User: A phenylalanine sits on a helix at the heart of this site, in a flowering plant's RING-type E3 ubiquitin transferase, possibly just one domain of it. The binder is a nanobody.

Target: MQEHAVTALLNLSIRDENKGNIVSSGAVPGIVHVLRTGSMEARENAAATLFSLSVVDEYKVTIGASGAIPPLVLLLNEGTQRGKKDAVTALFNLCIYLGNKGKAFRAGIVPTLMQLLTEPGGGMVDEALALLAILASHPEGRAAIGTAKAVPVLVEFIRLGSPRNKENAAAVLEHLCAGEQHHLSEAKELGIMEPLADLAQNGTDRGKRKAAQLLEQLSRFFEQQQEGSGTGTG

Starting nanobody: QVQLQESGGGLVQAGGSLRLSCAASGNTLSTTGAGWYRQAPGKEREFVAAIILPNTRDYADSVKGRFTISRDNAKNTVYLQMNSLKPEDTAVYYCASSSSGYWGQGTQVTVSS

In silico complex, binder last:
């Protein structure tokens, strides 16, 4: 059965020397077929196998081209907590490759991640923010995140979140604001200045850097607005 | 300045439960977020849990599945339900509001083996 073959492939894929043989034998389309049509256990094993293979950069291309991303996004929506974790981890690796980001956006990854951020009982907040930070580097990702009205959510994570979630929320917001300056106005109105100052002093190393970048963008943006408002008459 | 008052700490055996409460003077906890932090002797203060949005919670990995943060807006109170307590959960627990720099006095939790 294909489902037993996927379980065997998962076990083999753990060792680096086997990953190349699995991909070169043409197994990826069969794994993707099980991901689409198998039992929940088989679909979760397929996602874990694709995660294992996706650690190798050249296989990210092969896996994406085989149509894995839509059924991974579906598993992220409807899987067990283990299946959701396997799917999001595979998607994180796959979306490091630029060519896979577009496939992920078309599959509805951004609304799905925003739902995970707001879902009651949420065990996937860390993973959702990390993947949004990867996706926010792309213009289509920034547009989708903006459409999802993420800025208030990101501001609250920067204010109150764990150190890792503050870091990732700041990374997402930095990308949004670098792309479209109206996000700076929204963040300022939501009171981001004090949380950013705190993050710049007390965050993780990456959190400090992202906070400093955002503070610089805010400073430049509002200085330019002041200069354009006619304050020179005094 | 908002004044925060933690309560509900105490001595408990490993595997036991406690519920911490955090009340503010006036109605200030009815605003955006709130969180819990803790500090054990000789260690840095660490994040425990926070309410980010009405349905969004953030938890430290060490407490996921065991601790639950909740809010009662009518009572202007935030709670931390702590189950399956372990000796390493021993610390002073602090409540924080959405405003930077606001900390309560802390409440001691001691988990004996």
């Amino acid at each position: 059965m294909q489902e037993h073959a996927v379980t065997a492939l998962l076990n083999l894929s753990i060792r680096d020397e086997n990953k190349g043989n699995i991909v070169s034998s043409g197994a990826v389309p069969g794994i993707v077929h099980v991901l689409r049509t198998g039992s929940m256990e088989a679909r979760e094993n397929a996602a874990a196998t694709l995660f294992s293979l996706s650690v190798v950069d050249e296989y990210k291309v092969t896996i994406g081209a085989s149509g894995a991303i839509p059924p991974l996004v579906l598993l992220l929506n409807e899987g067990t907590q283990r299946g959701k974790k396997d799917a999001v981890t595979a998607l994180f690796n796959l979306c490091i490759y630029l060519g896979n980001k577009g496939k992920a956006f078309r599959a509805g990854i951004v609304p799905t991640l925003m739902q995970l951020l707001t879902e009651p009982g949420g065990g996937m907040v860390d993973e959702a923010l990390a993947l949004l930070a990867i996706l926010a580097s792309h213009p289509e990702g920034r547009a989708a995140i903006g459409t999802a009205k993420a800025v208030p959510v990101l501001v609250e994570f920067i204010r109150l979140g764990s150190p890792r979630n503050k870091e990732n929320a700041a990374a997402v917001l930095e990308h949004l604001c670098a792309g479209e300056q109206h996000h700076l106005s929204e963040a300022k109105e939501l009171g981001i200045m004090e949380p950013l100052a705190d993050l710049a002093q007390n965050g993780t190393d990456r959190g400090k850097r992202k906070a400093a970048q955002l503070l610089e963008q805010l400073s430049r943006f509002f200085e330019q607005q002041q200069e354009g408002s006619g304050t020179g008459t005094g | 300045q908002v004044q925060l008052q933690e309560s509900g700490g105490g001595l408990v055996q490993a595997g036991g439960s406690l519920r911490l409460s955090c009340a503010a003077s006036g109605n200030t906890l009815s605003t955006t977020g709130a969180g819990w932090y803790r500090q054990a002797p000789g260690k840095e203060r660490e994040f425990v849990a926070a309410i980010i949005l009405p349905n969004t919670r953030d938890y430290a990995d060490s407490v996921k599945g065991r601790f639950t943060i909740s809010r009662d807006n009518a009572k202007n109170t935030v709670y931390l339900q702590m189950n399956s307590l372990k000796p390493e959960d021993t610390a002073v627990y602090y409540c924080a509001s959405s405003s930077s720099g606001y900390w309560g006095q802390g409440t001691q939790v001691t988990v004996s083996s």

How do they meet?

Advisor: Everything said here about structures and binding comes from computation, not measurement. Numbering is sequential along each chain, not an antibody scheme. The phenylalanine is target F157, touched by binder I52 and T56 in CDR2. Binder A50 rests on target L160, while framework F47 covers target G161, S162 and P163.

User: Is the mutant with T56R, S97G and S98G predicted to be a better binder than the start?

Advisor: No, a far poorer one. Binder T56 hydrogen-bonds to the target's L117 backbone and touches F157, while the CDR3 serines graze target L160. The mutant has no reliable pose. Arginine may suit that greasy spot badly, or the glycines may loosen CDR3, but their effects cannot be separated.

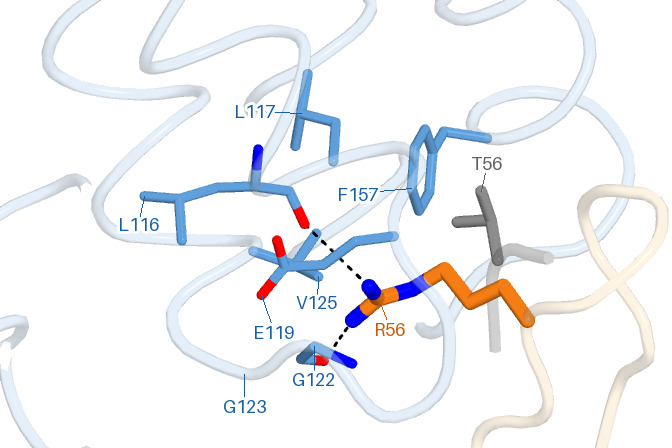
T56R near target L117 and F157, with the old side chain gray, the new one orange and target residues blue. Each close-up shows one of several predicted models, with close polar atoms joined by dashes; the description keeps to bonds found in a majority of the models.

User: Does N55S leave the predicted affinity intact?

Advisor: Yes, it is about the same. This CDR2 residue trades packing against target P120 for a hydrogen bond to the target's T118 backbone, apparently an even exchange. The starting design remains the current lead.

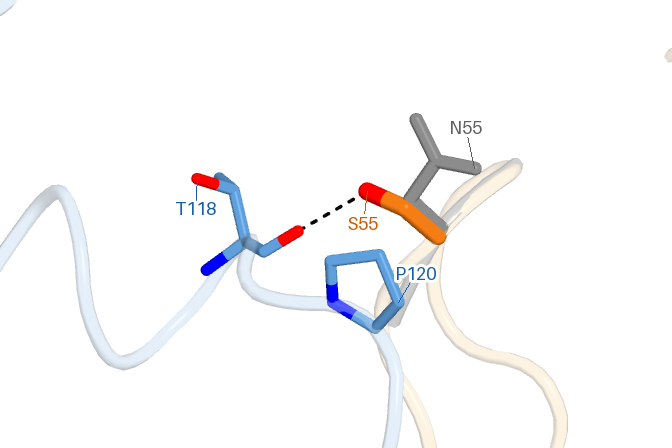
N55S beside target T118 and P120.

User: Does D58H sacrifice binding strength?

Advisor: Yes, predicted strength falls sharply. In CDR2, D58 hydrogen-bonds to target N165 and the S162 backbone, despite the like charge of target D126 nearby. With histidine, no dependable pose emerges. The bulkier ring probably cannot reproduce those bonds.

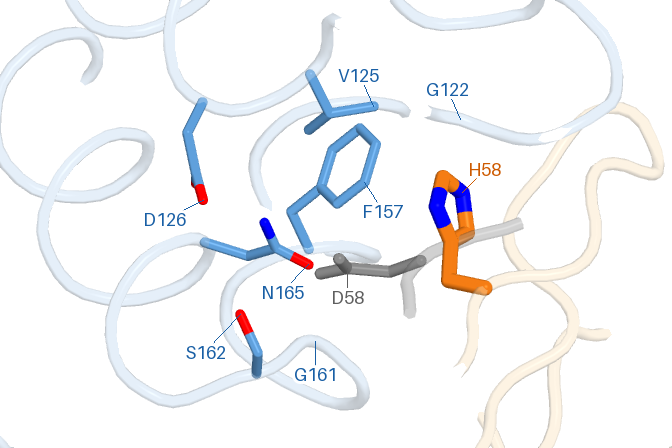
D58H among target D126, S162 and N165.

User: Is the L53G version a better binder than the current lead?

Advisor: Yes, it is predicted to be better, and it becomes the current lead. The CDR2 leucine lies against target V153, whereas glycine makes no lasting contact. Losing a contact does not explain a gain, though glycine's flexibility may let the loop settle more comfortably.

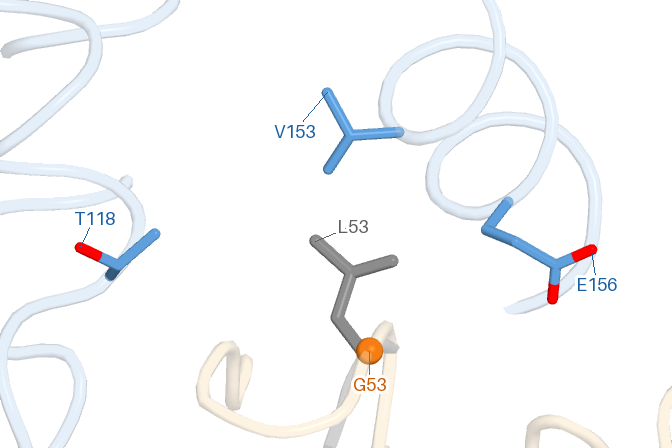
L53G near target V153 and E156.

User: Does affinity survive A50T?

Advisor: No, predicted affinity drops steeply. Binder A50 nestles against target L160. Threonine hydrogen-bonds to that residue's backbone, but binder I52 loses L160, and binder D58 loses both its packing on target F157 and its bond to the S162 backbone. The branched side chain seems to push its neighbours out of place.

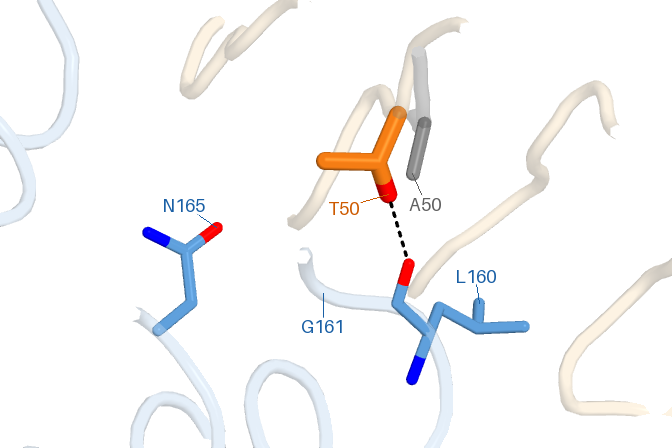
A50T beside target L160 and G161.

User: Do I52L, D58N and Y59K together cost binding strength?

Advisor: Yes, the predicted loss is large. In the current lead, I52 lies across target E156, F157 and L160, D58 makes its hydrogen bonds, and Y59 just brushes target G121. The mutant cannot be placed with confidence. The first two changes look conservative, but they alter shape and hydrogen bonding at the centre of the interface. No single change can be blamed.

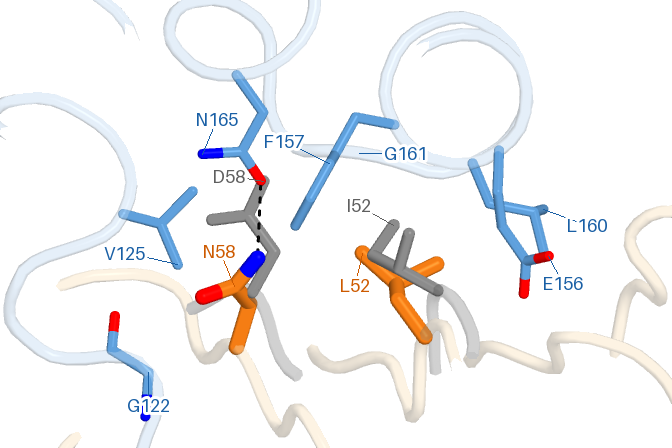
D58N and I52L near target F157, L160 and N165.

User: Do I52V, D58T and Y59F make a better binder?

Advisor: No, the prediction is far poorer, again without a trustworthy pose. Valine may fall short of the surface I52 covers, and threonine may miss the partners of D58. Phenylalanine removes a hydroxyl from a residue that hardly meets the target. The causes stay entangled, although every replacement of D58 so far accompanies a large loss.

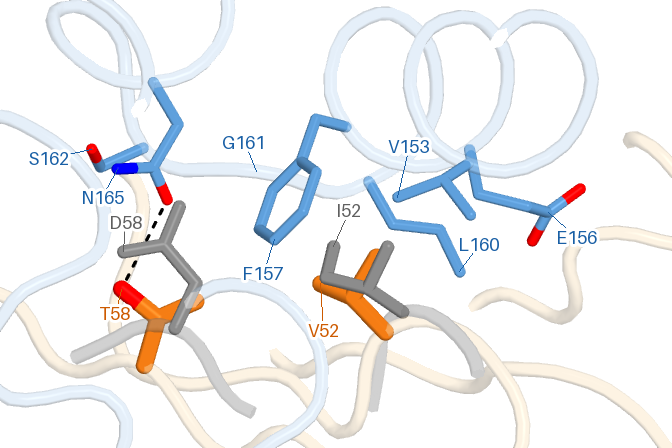
D58T and I52V near target F157, S162 and N165.

User: Is affinity intact with R57K?

Advisor: No, predicted affinity drops. At this CDR2 position, arginine and lysine both carry a positive charge and only skim target G122 and V125. The contacts do not explain the difference.

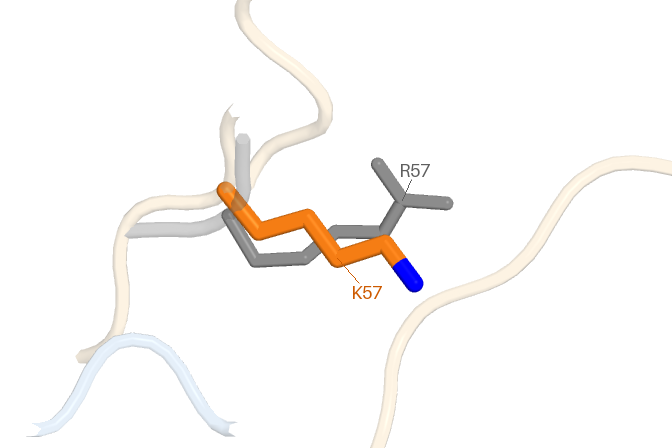
R57K, with no target residue close enough to be drawn.

User: Does S98E give up binding strength?

Advisor: Yes, a great deal is predicted to go. In the current lead, S98 in CDR3 hydrogen-bonds to target E156 and touches R159. The mutant has no convincing pose. Glutamate might seem a partner for R159, but it removes the hydroxyl donor and probably brings a repelling charge up to E156.

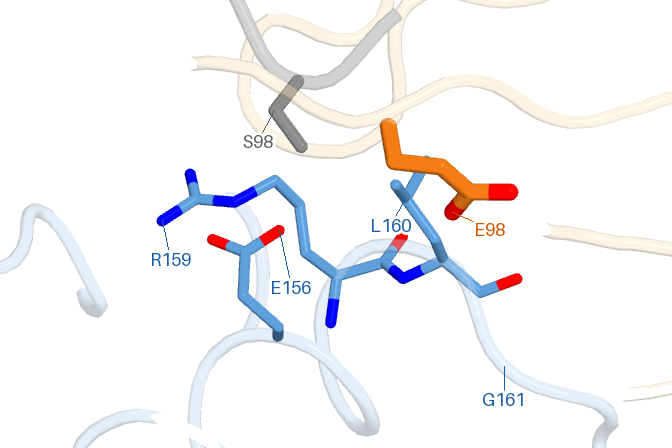
S98E laid onto the earlier design's pose, near target E156 and R159.

User: With G53 now in place, does N55S make a better binder?

Advisor: No, it is predicted to be poorer. Binder N55 now leans on target T118, which serine scarcely reaches, and the hydrogen bond serine made earlier is absent. The same change is neutral in the starting design, so its effect seems to depend on how the loop sits.

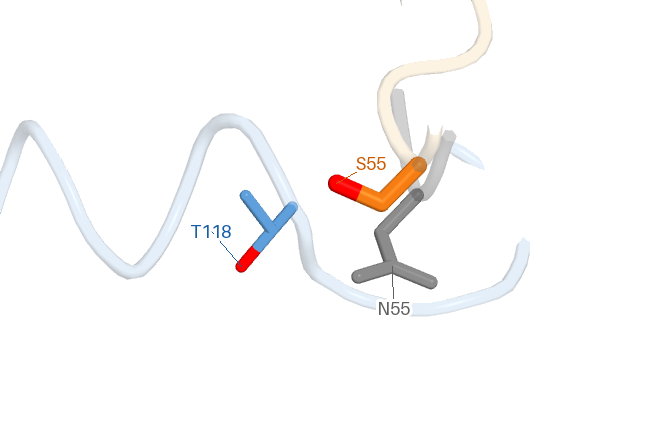
N55S beside target T118.

User: Does G33W leave affinity intact?

Advisor: No, predicted affinity falls heavily. G33 in CDR1 lies at the edge of contact with target E156 and L160. With tryptophan, no pose is credible, which suggests there is too little room for so large a ring.

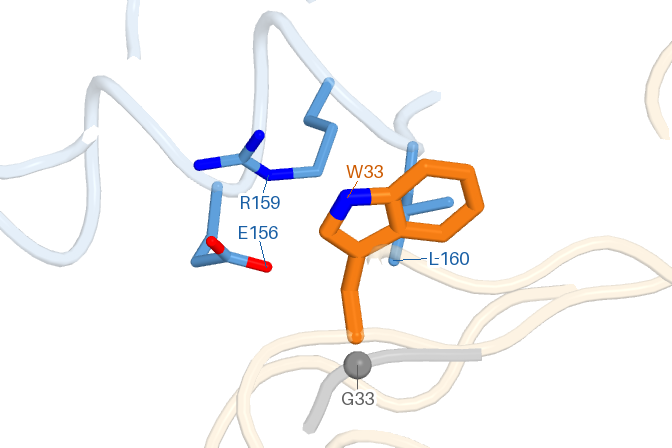
G33W laid onto the earlier design's pose, near target E156, R159 and L160.

User: Does S97W sacrifice strength?

Advisor: No, predicted strength is about preserved. Neither serine nor tryptophan at this CDR3 position keeps a contact with the target, so the bulk is probably tolerated because it lies outside the interface. The current lead keeps its serine.

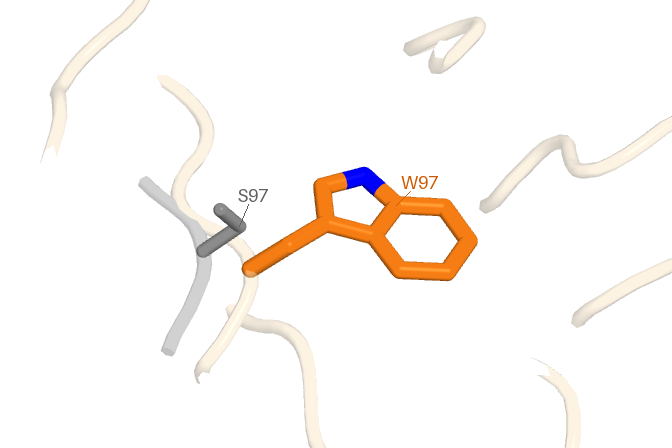
S97W, with no target residue close enough to be drawn.

User: Is the T56I version a better binder?

Advisor: Yes, it is predicted to be better, and it takes over as the current lead. Threonine's bond to the target's L117 backbone disappears, but isoleucine packs against target L117, T118, V153 and F157. It keeps threonine's branched shape while replacing the hydroxyl with hydrocarbon. Covering this largely nonpolar patch appears to be worth more than the hydrogen bond.

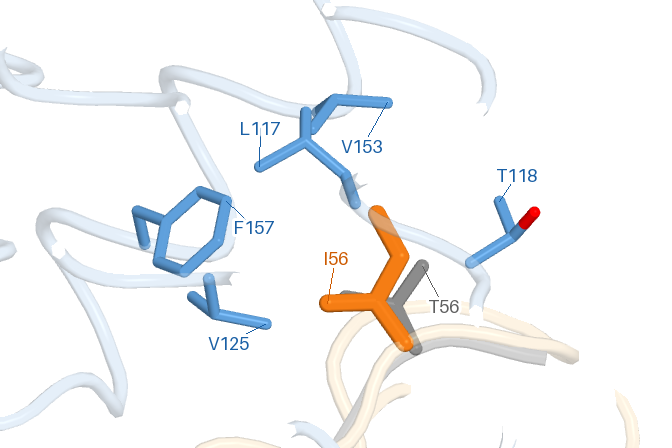
T56I among target L117, T118, V153 and F157.

User: Does affinity hold with R57L?

Advisor: Yes, predicted affinity is about level. Where arginine skims target G122 and V125, leucine rests on G121, and binder I56 gains contact with V125. The added packing brings no clear benefit, so the current lead stands.

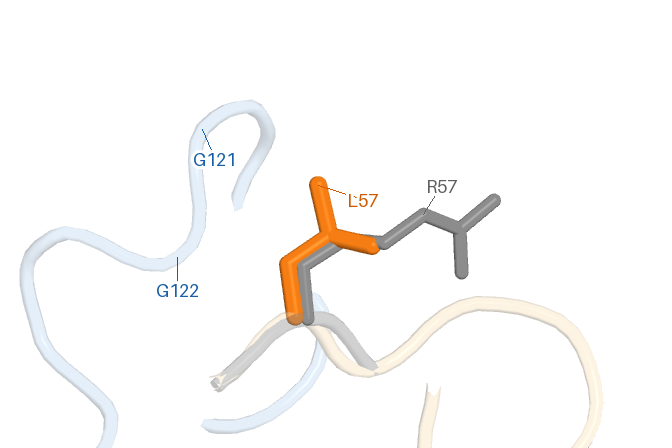
R57L beside target G121 and G122.

User: Do T31N, A34V and R57L together sacrifice strength?

Advisor: No, predicted strength improves, and this mutant becomes the current lead. In CDR1, position 31 has no lasting target contact before or after, and position 34 still only grazes target L160. Binder L57 again meets target G121, and I56 reaches V125. Since R57L alone is neutral, the gain presumably needs one or both CDR1 changes, perhaps to support the loop's shape. The contacts do not settle it.

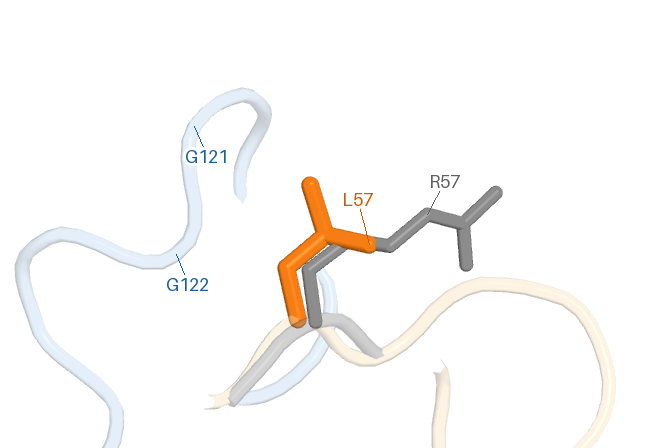
R57L in the combined mutant, beside target G121 and G122.

User: Which design is best overall?

Advisor: That last mutant, carrying T31N, A34V, L53G, T56I and R57L. It is predicted to bind far better than the start, with a confidently modelled interface.

Final nanobody: QVQLQESGGGLVQAGGSLRLSCAASGNTLSNTGVGWYRQAPGKEREFVAAIIGPNILDYADSVKGRFTISRDNAKNTVYLQMNSLKPEDTAVYYCASSSSGYWGQGTQVTVSS

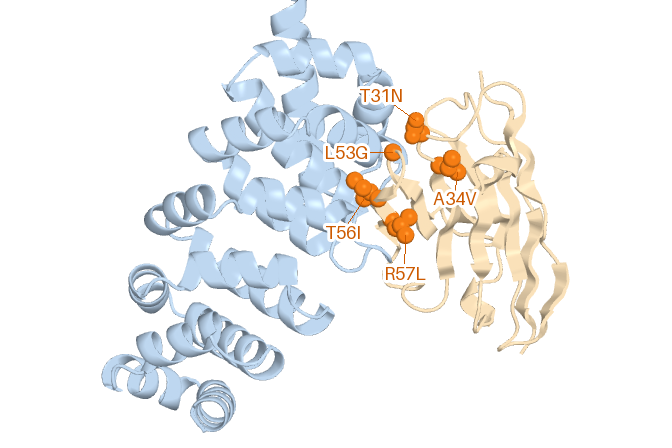
The final complex, with the target pale blue, the binder pale orange and side chains that differ from the start as orange spheres.

User: What does this target want from a binder?

Advisor: The predictions favor nonpolar cover around target F157, mostly from CDR2. Binder I56 fills the patch formed with L117, T118, V125 and V153, while I52 spans E156, F157 and L160. Framework F47 covers the target's G161 to P163 stretch.

They also favor well-placed polar partners: binder D58 for target S162 and N165, and binder S98 and the G33 backbone for target E156. From the framework, Y37 bonds to the target's L160 backbone and K64 forms a salt bridge with target D126.

Small residues do best at binder positions 33, 50 and 53, and asparagine is preferred at 55 once G53 is present. Position 57 accepts arginine or leucine better than lysine. The predictions argue against bulk at 33 or 50, an acid at 98, and replacing D58 merely because a like charge lies nearby.